The target is a DUF2769 domain-containing protein from Pseudomonadota.

Target sequence: MSEVARTKENLEHCRCMDCPSYTLGCKVKNMPGNVYKLMGDLNDVEHFEALYCAFEKSRCIEEDRGCLCEQCPVHAQYHLNREDYCLKTGGLTEPEAAEAYQNHIEQERLRH

Starting minibinder: SKIEELFIELSKRLKNKDQRMALRMITYIIDEFNEEDIDEEGAEELIEALEEALEVVKKKLSQ

Here is the predicted structure of the unmutated complex.
């Protein structure tokens, strides 16, 4: 479980959308889902493609092109000490992140 | 353009903080699109994603 609250305020201060690793291609791909989830309550959302320190890792970002976590107000507010949340675990522990990713892979397999 | 029409329609319907944040995510993409050398295929993908987002918003607002 992440210590970072899944709030619109934290998302407003989040630097993930400015990060070099968050490519335009991923932003375009993620936009419809992110918009849908923003129309509701982020506390009901398990996967979101921003504010990765409050959620799980990205399903789209796969290359480290630089990281803004140490410059992020949310990272500072919650006294976080990790980086590359989008690429590694999101706000989850390593075991939690591995389980979350396996559940995603299994869901994609069932759709085929 | 469909992109401008989408923003105008969304701004008319976005009356709270949550809805305005969705608009900002869309504008992030528009601004970056103008900064990068995006080919016609990339532009078509953006248009399709925007159309999908508009349909999602319209469905949520009609509930």
């Amino acid at each position: 479980m992440s210590e970072v609250a899944r709030t619109k305020e934290n998302l407003e201060h989040c630097r993930c959308m400015d990060c070099p690793s968050y490519t335009l291609g991923c932003k375009v791909k993620n936009m419809p889902g992110n918009v849908y989830k923003l129309m509701g309550d982020l506390n009901d959302v398990e996967h979101f493609e921003a504010l990765y320190c409050a959620f799980e890792k990205s399903r789209c970002i796969e290359e480290d092109r630089g990281c803004l976590c140490e410059q992020c107000p949310v990272h500072a507010q919650y006294h976080l000490n990790r980086e590359d949340y989008c690429l590694k675990t999101g706000g989850l522990t390593e075991p939690e992140a591995a389980e979350a990713y396996q559940n995603h892979i299994e869901q994609e397999r069932l759709r085929h | 353009s469909k992109i401008e029409e989408l923003f105008i329609e969304l701004s008319k319907r976005l009356k709270n903080k949550d809805q305005r944040m969705a608009l900002r995510m869309i504008t992030y993409i528009i601004d970056e699109f103008n900064e990068e050398d995006i080919d016609e295929e990339g532009a078509e993908e953006l248009i399709e994603a925007l159309e999908e987002a508009l349909e999602v918003v319209k469905k949520k607002l009609s509930q």

Every structure and effect described here is computed, and none rests on a binding measurement.

## Candidate 1

Q: What do F33V in the binder's helix 2 and L46F in its helix 3 do to the starting design?

A: They are predicted to boost binding greatly. The starting design cannot be placed reliably on the target, but now V33 rests against target L24, and F46 against target V28 and M31. Matching hydrophobic surfaces probably help, though neither substitution is tested alone. This becomes the baseline.

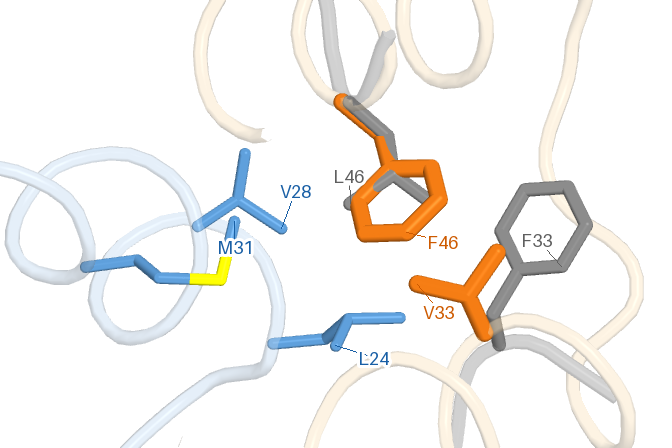
L46F and F33V near target L24, V28 and M31, with old side chains gray, new ones orange and target residues blue. In every panel, a dashed line is a polar contact in that particular model; the text goes by what most predictions agree on, which may be fewer bonds.

## Candidate 2

Q: What happens with D18G in a binder loop and E32Q in helix 2?

A: The pair is predicted to boost binding. D18 had a salt bridge to target K8, which G18 only grazes. Q32 stays against target L24 and trades a salt bridge with target K27 for a hydrogen bond. Elsewhere, binder K17, M21 and Y28 gain contacts with target E9, L38 and K27 respectively, which may outweigh the lost charge pairs. Both substitutions carry forward.

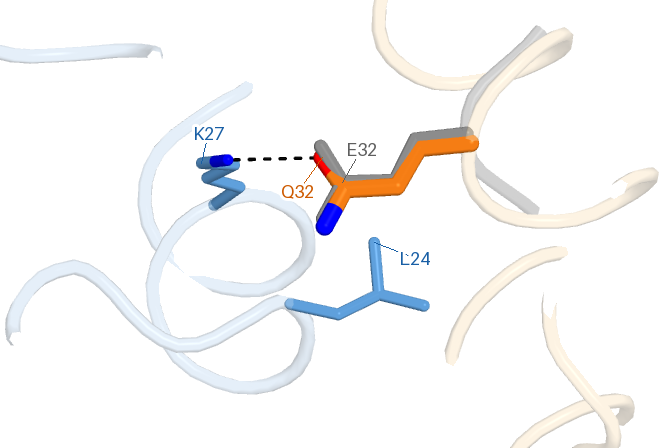
E32Q beside target L24 and K27.

## Candidate 3

Q: How does the binder fare with F46I and K60L, both in helix 3?

A: Predicted binding is sharply diminished. I46 keeps target V28 but loses M31, suggesting that the phenyl ring's reach matters. L60 touches target M39 as the lysine did, while binder K17 and R24 lose their salt bridges to target E12. The baseline stands.

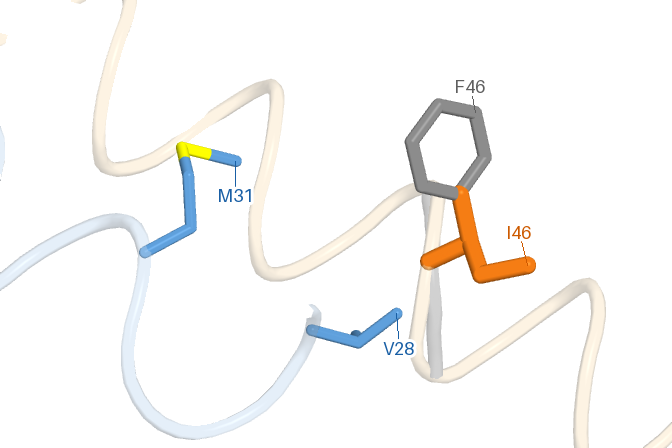
F46I beside target V28 and M31.

## Candidate 4

Q: What follows from I38R in a binder loop and A49L in helix 3?

A: These are predicted to diminish binding severely. I38 lightly brushed target L24, and A49 sat against target V28 and P32. The variant has no dependable placement, so contacts cannot show which substitution is responsible. Neither is kept.

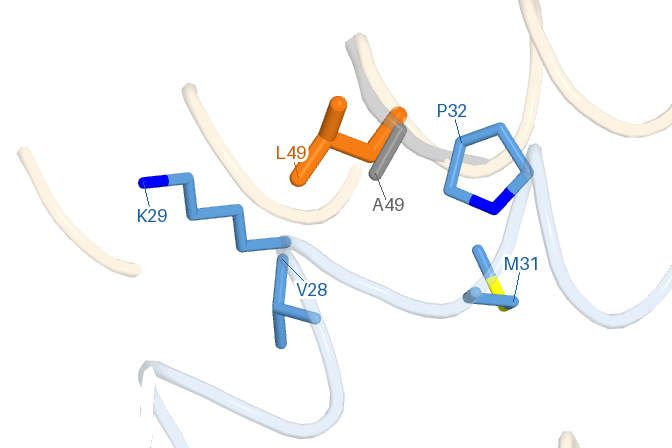
A49L with target V28, K29, M31 and P32.

## Candidate 5

Q: What about two aromatics, I38Y in the loop and E52W in helix 3?

A: They are predicted to diminish binding greatly. Y38 turns a glancing contact with target L24 into packing against L24 and V28, and W52 meets target P32 as the glutamate did. These contacts do not explain the decline, and the baseline is unchanged.

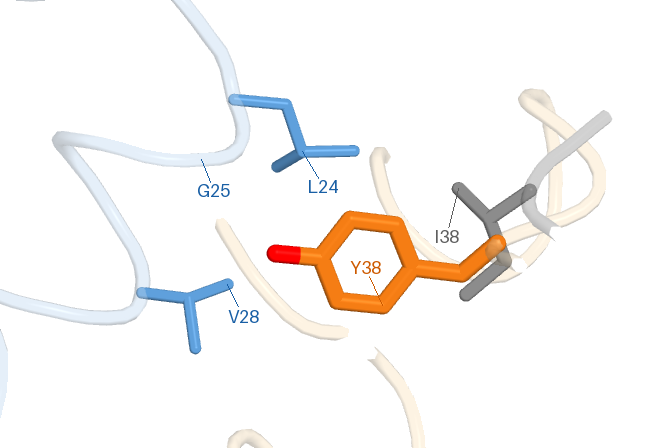
I38Y near target L24, G25 and V28.

## Candidate 6

Q: What is the effect of K17E in a binder loop together with F46L in helix 3?

A: The combination is predicted to diminish binding. K17 formed salt bridges with target E9 and E12, whereas E17 shares their negative charge and touches only target K8. L46, like isoleucine, keeps target V28 but misses M31. Either loss could contribute, and both substitutions are dropped.

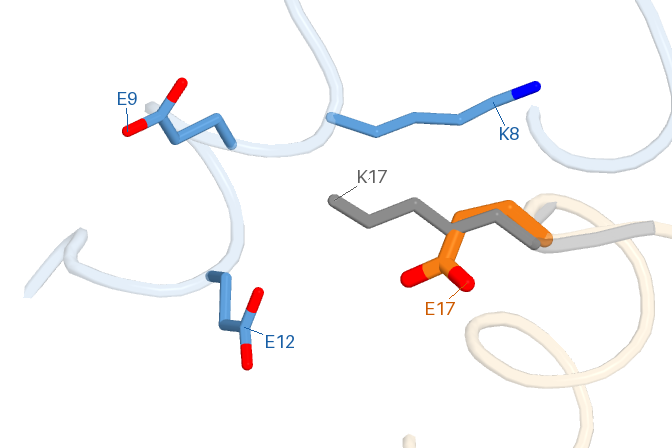
K17E near target K8, E9 and E12.

## Candidate 7

Q: How do the helix 2 neighbors Y28L and I29M perform?

A: Binding is predicted to be strongly diminished. Y28 lay against target M17 and K27 and hydrogen-bonded to target D18 and the M17 backbone. Leucine has no polar group for such bonds and only skims M17 and D18. M29 exchanges target M17 for V28, so a looser hold around M17 is a plausible cause. The baseline stays.

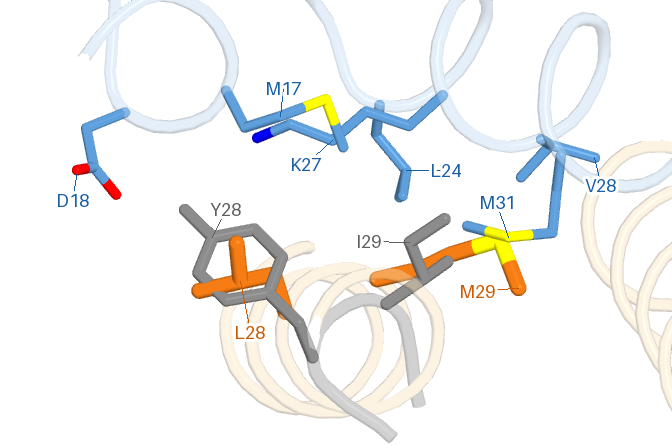
I29M and Y28L among target M17, D18, L24, K27, V28 and M31.

## Candidate 8

Q: Where do Q19N in a binder loop and A49Q in helix 3 lead?

A: To a predicted boost in binding. N19 preserves the contact with target M39. Q49 keeps target V28 and P32 and also reaches K29, a partly polar spot that may suit a neutral amide. Binder M25, A53 and K60 gain target M17, P32 and Y36 respectively, although A53 leaves V35. The pair joins the baseline.

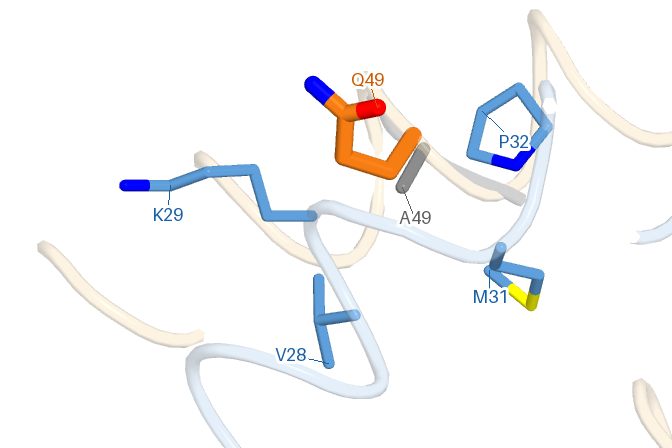
A49Q with target V28, K29, M31 and P32.

## Candidate 9

Q: What comes of E36L in helix 2 with I38P in the adjoining loop?

A: This candidate is predicted to diminish binding substantially. L36 touches target L24 just as E36 did, while P38 loses even isoleucine's faint contact. Binder K17 lets go of target K8 and E12, though binder R20 gains a salt bridge to E12. Proline may distort the loop, but the cause is unclear. Neither substitution stays.

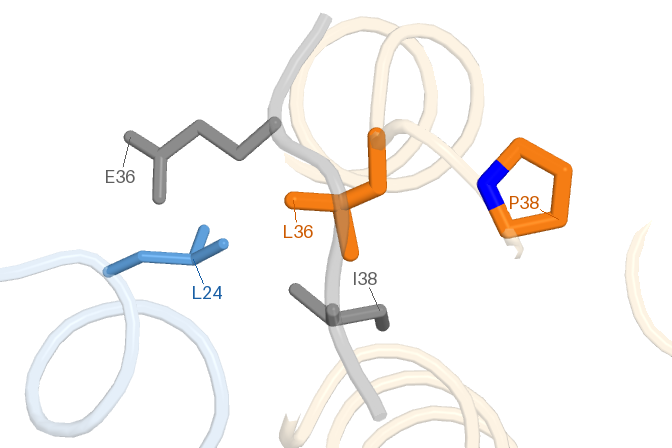
E36L and I38P near target L24.

## Candidate 10

Q: How does helix 2 respond to I26V and E35K?

A: The result is a predicted boost in binding. The smaller V26 only brushes target M31 and V35, where isoleucine packed, and position 35 has no lasting target contact before or after. Binder L14 gains target M39 and binder Q63 hydrogen-bonds to target Y36, while binder K17 loses target K8 and E12. The benefit may be indirect, through a shift in how the binder sits. This is the new baseline.

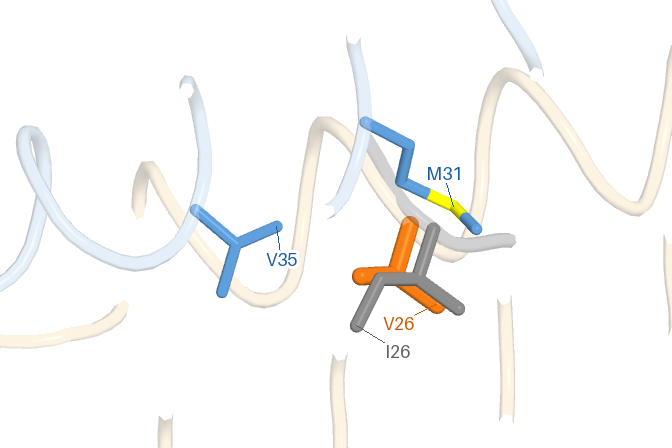
I26V beside target M31 and V35.

## Candidate 11

Q: What do L14Q in helix 1 and R20A in helix 2 change?

A: They are predicted to diminish binding heavily. Polar Q14 gives up leucine's contact with target M39, and alanine cannot replace the salt bridge from R20 to target E12. Binder R24 loses its bridge to E12 too. Removing hydrophobic and charged contacts together probably explains the fall, and the baseline remains.

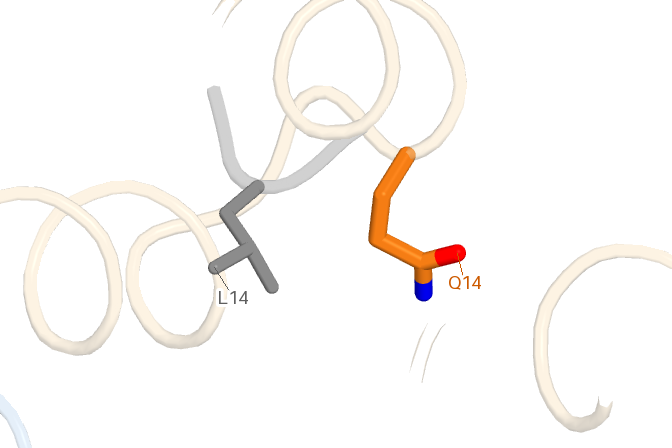
L14Q, with the old binder laid onto the new pose and no target residue close enough to draw.

## Candidate 12

Q: What results from Y28R in helix 2 and A53T in helix 3?

A: Predicted binding is essentially unchanged. R28 loses tyrosine's hydrogen bonds and its contact with target K27, but stays against target M17 and forms a salt bridge with D18. T53 keeps target P32 and adds V35. Arginine, unlike leucine, may compensate by offering D18 a polar partner. The baseline keeps Y28 and A53.

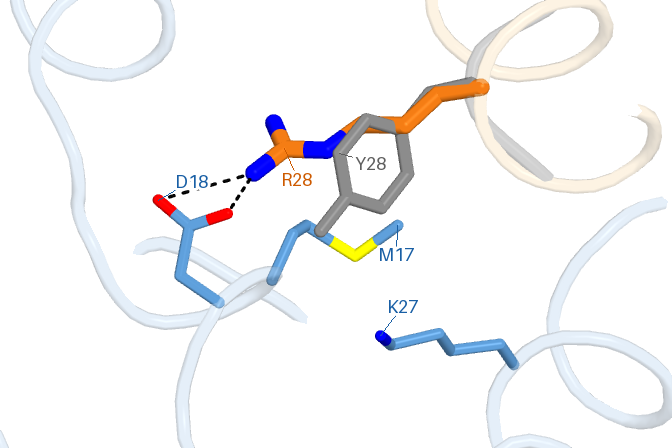
Y28R near target M17, D18 and K27.

## Candidate 13

Q: How do I29L in helix 2 and F46S in helix 3 turn out?

A: Together they are predicted to diminish binding. L29, like methionine, trades target M17 for V28, and the small, polar S46 loses both target V28 and M31. Binder I3 and F7 move onto that patch, while binder L14 and N19 leave target M39, suggesting that the binder shifts without the ring. Both substitutions are discarded.

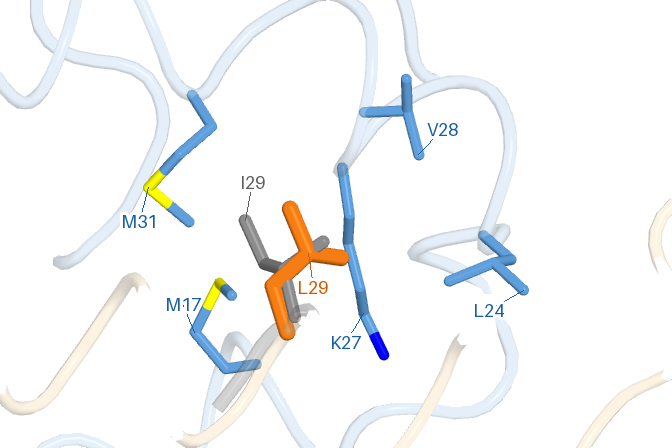
I29L among target M17, L24, K27, V28 and M31.

## Candidate 14

Q: What happens when the loop takes N19A and helix 3 takes Q49K?

A: Binding is predicted to be diminished. A19 still touches target M39, and K49 touches target V28 and P32, as Q49 did, plus K29. That puts two positive charges close together, which may be unfavorable. Binder L14, A53 and K60 also lose target M39, P32 and Y36 respectively. The baseline holds.

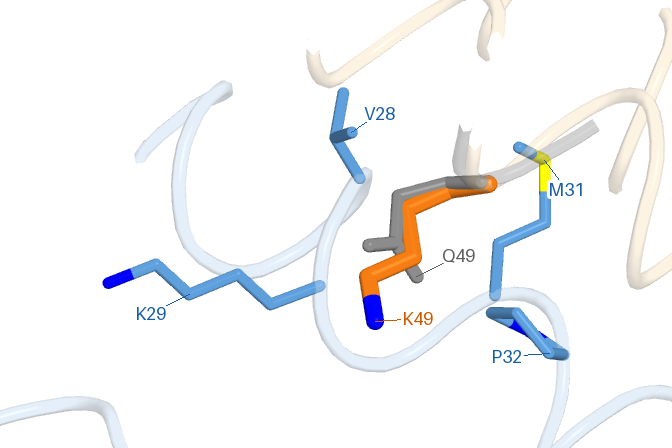
Q49K with target V28, K29, M31 and P32.

## Candidate 15

Q: What is the outcome of A22F in helix 2 and A53E in helix 3?

A: They are predicted to diminish binding drastically. The alanines sat against target V35 and P32 respectively, and with their replacements no trustworthy complex emerges. A bulky ring or a charge may not fit where these surfaces meet closely. Both alanines stay.

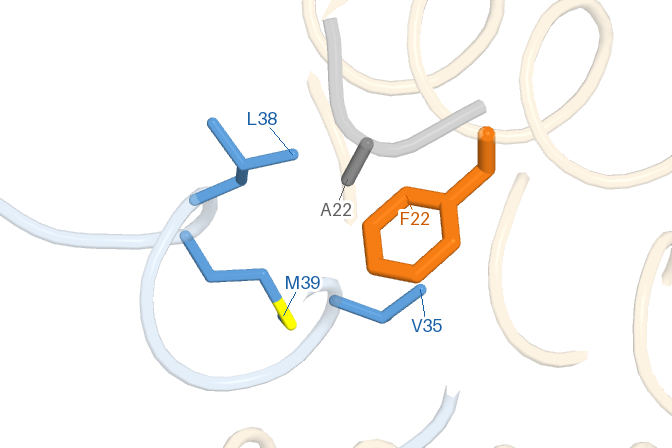
A22F near target V35, L38 and M39, with the variant laid onto the earlier design's pose.

## Candidate 16

Q: What do M25R and V26P do within helix 2?

A: Predicted binding is greatly diminished. M25 nestled among target M17, N34 and L38, with V26 grazing target M31 and V35, but the variant cannot be reliably positioned. Arginine brings charge to a mostly hydrophobic site and proline tends to break helices, so either could be responsible. Neither is adopted.

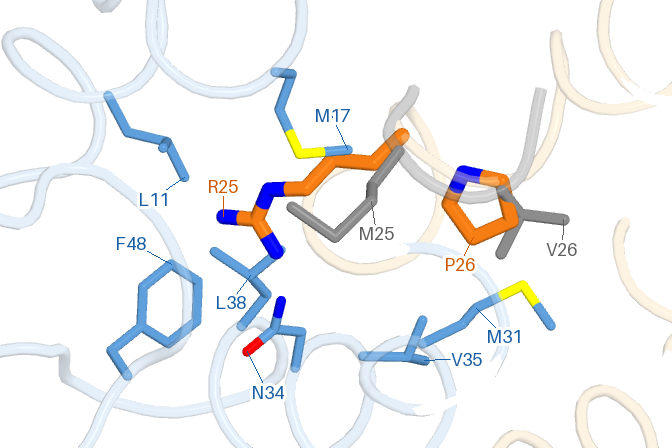
M25R and V26P with target L11, M17, M31, N34, V35, L38 and F48, the variant laid onto the earlier design's pose.

## Candidate 17

Q: How do L50Q and E52K in helix 3 affect the design?

A: They are predicted to diminish binding steeply. Q50 touches target V28 instead of leucine's partner M31, and K52 loses the contact with target P32. As with F46S, binder I3 and F7 move in while binder L14 and N19 leave target M39. Weaker hydrophobic anchoring at M31 may let the binder slip. The baseline is retained.

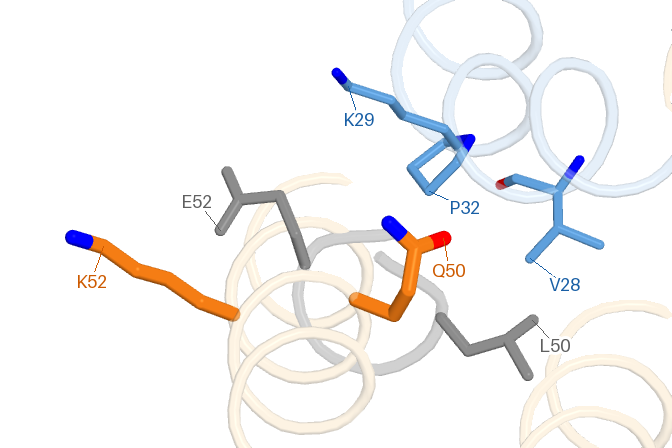
L50Q and E52K near target V28, K29 and P32, with the old binder laid onto the new pose.

## What this target wants

The best design is candidate 10, carrying D18G, Q19N, I26V, E32Q, F33V, E35K, L46F and A49Q. It has a confidently modelled interface and is predicted to bind far better than the start.

Final sequence: SKIEELFIELSKRLKNKGNRMALRMVTYIIDQVNKEDIDEEGAEEFIEQLEEALEVVKKKLSQ

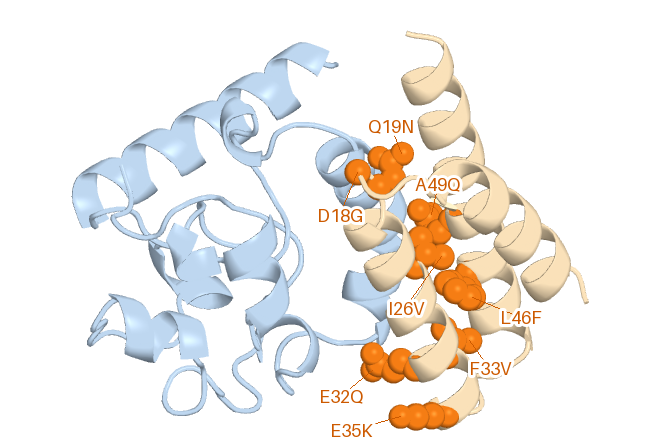
The final complex, with the target pale blue, the binder pale orange and side chains that differ from the start as orange spheres.

Substitutions came in pairs, so preferences at single positions are inferences. The predictions favor a hydrophobic core on binder helices 2 and 3: F46 over target V28 and M31, L50 against M31, I29 reaching M17 and M31, M25 among M17, N34 and L38, and V33 against L24. Binder L14, V57, K60 and L61 cover target M39, and small residues suit binder positions 22 and 53, facing target V35 and P32.

Around this core, they favor complementary polar groups: binder R20 and R24 for target E12, tyrosine or arginine at 28 for target D18, Q32 for target K27, and neutral Q49 over target V28 and P32.

They disfavor smaller side chains at binder position 46, polar replacements at 14, 25 and 50, a large ring at 22 and proline within helix 2. Every candidate that replaces binder I38 or E52 also fares poorly, even when it adds contacts, so touching more of the target does not by itself bring stronger predicted binding.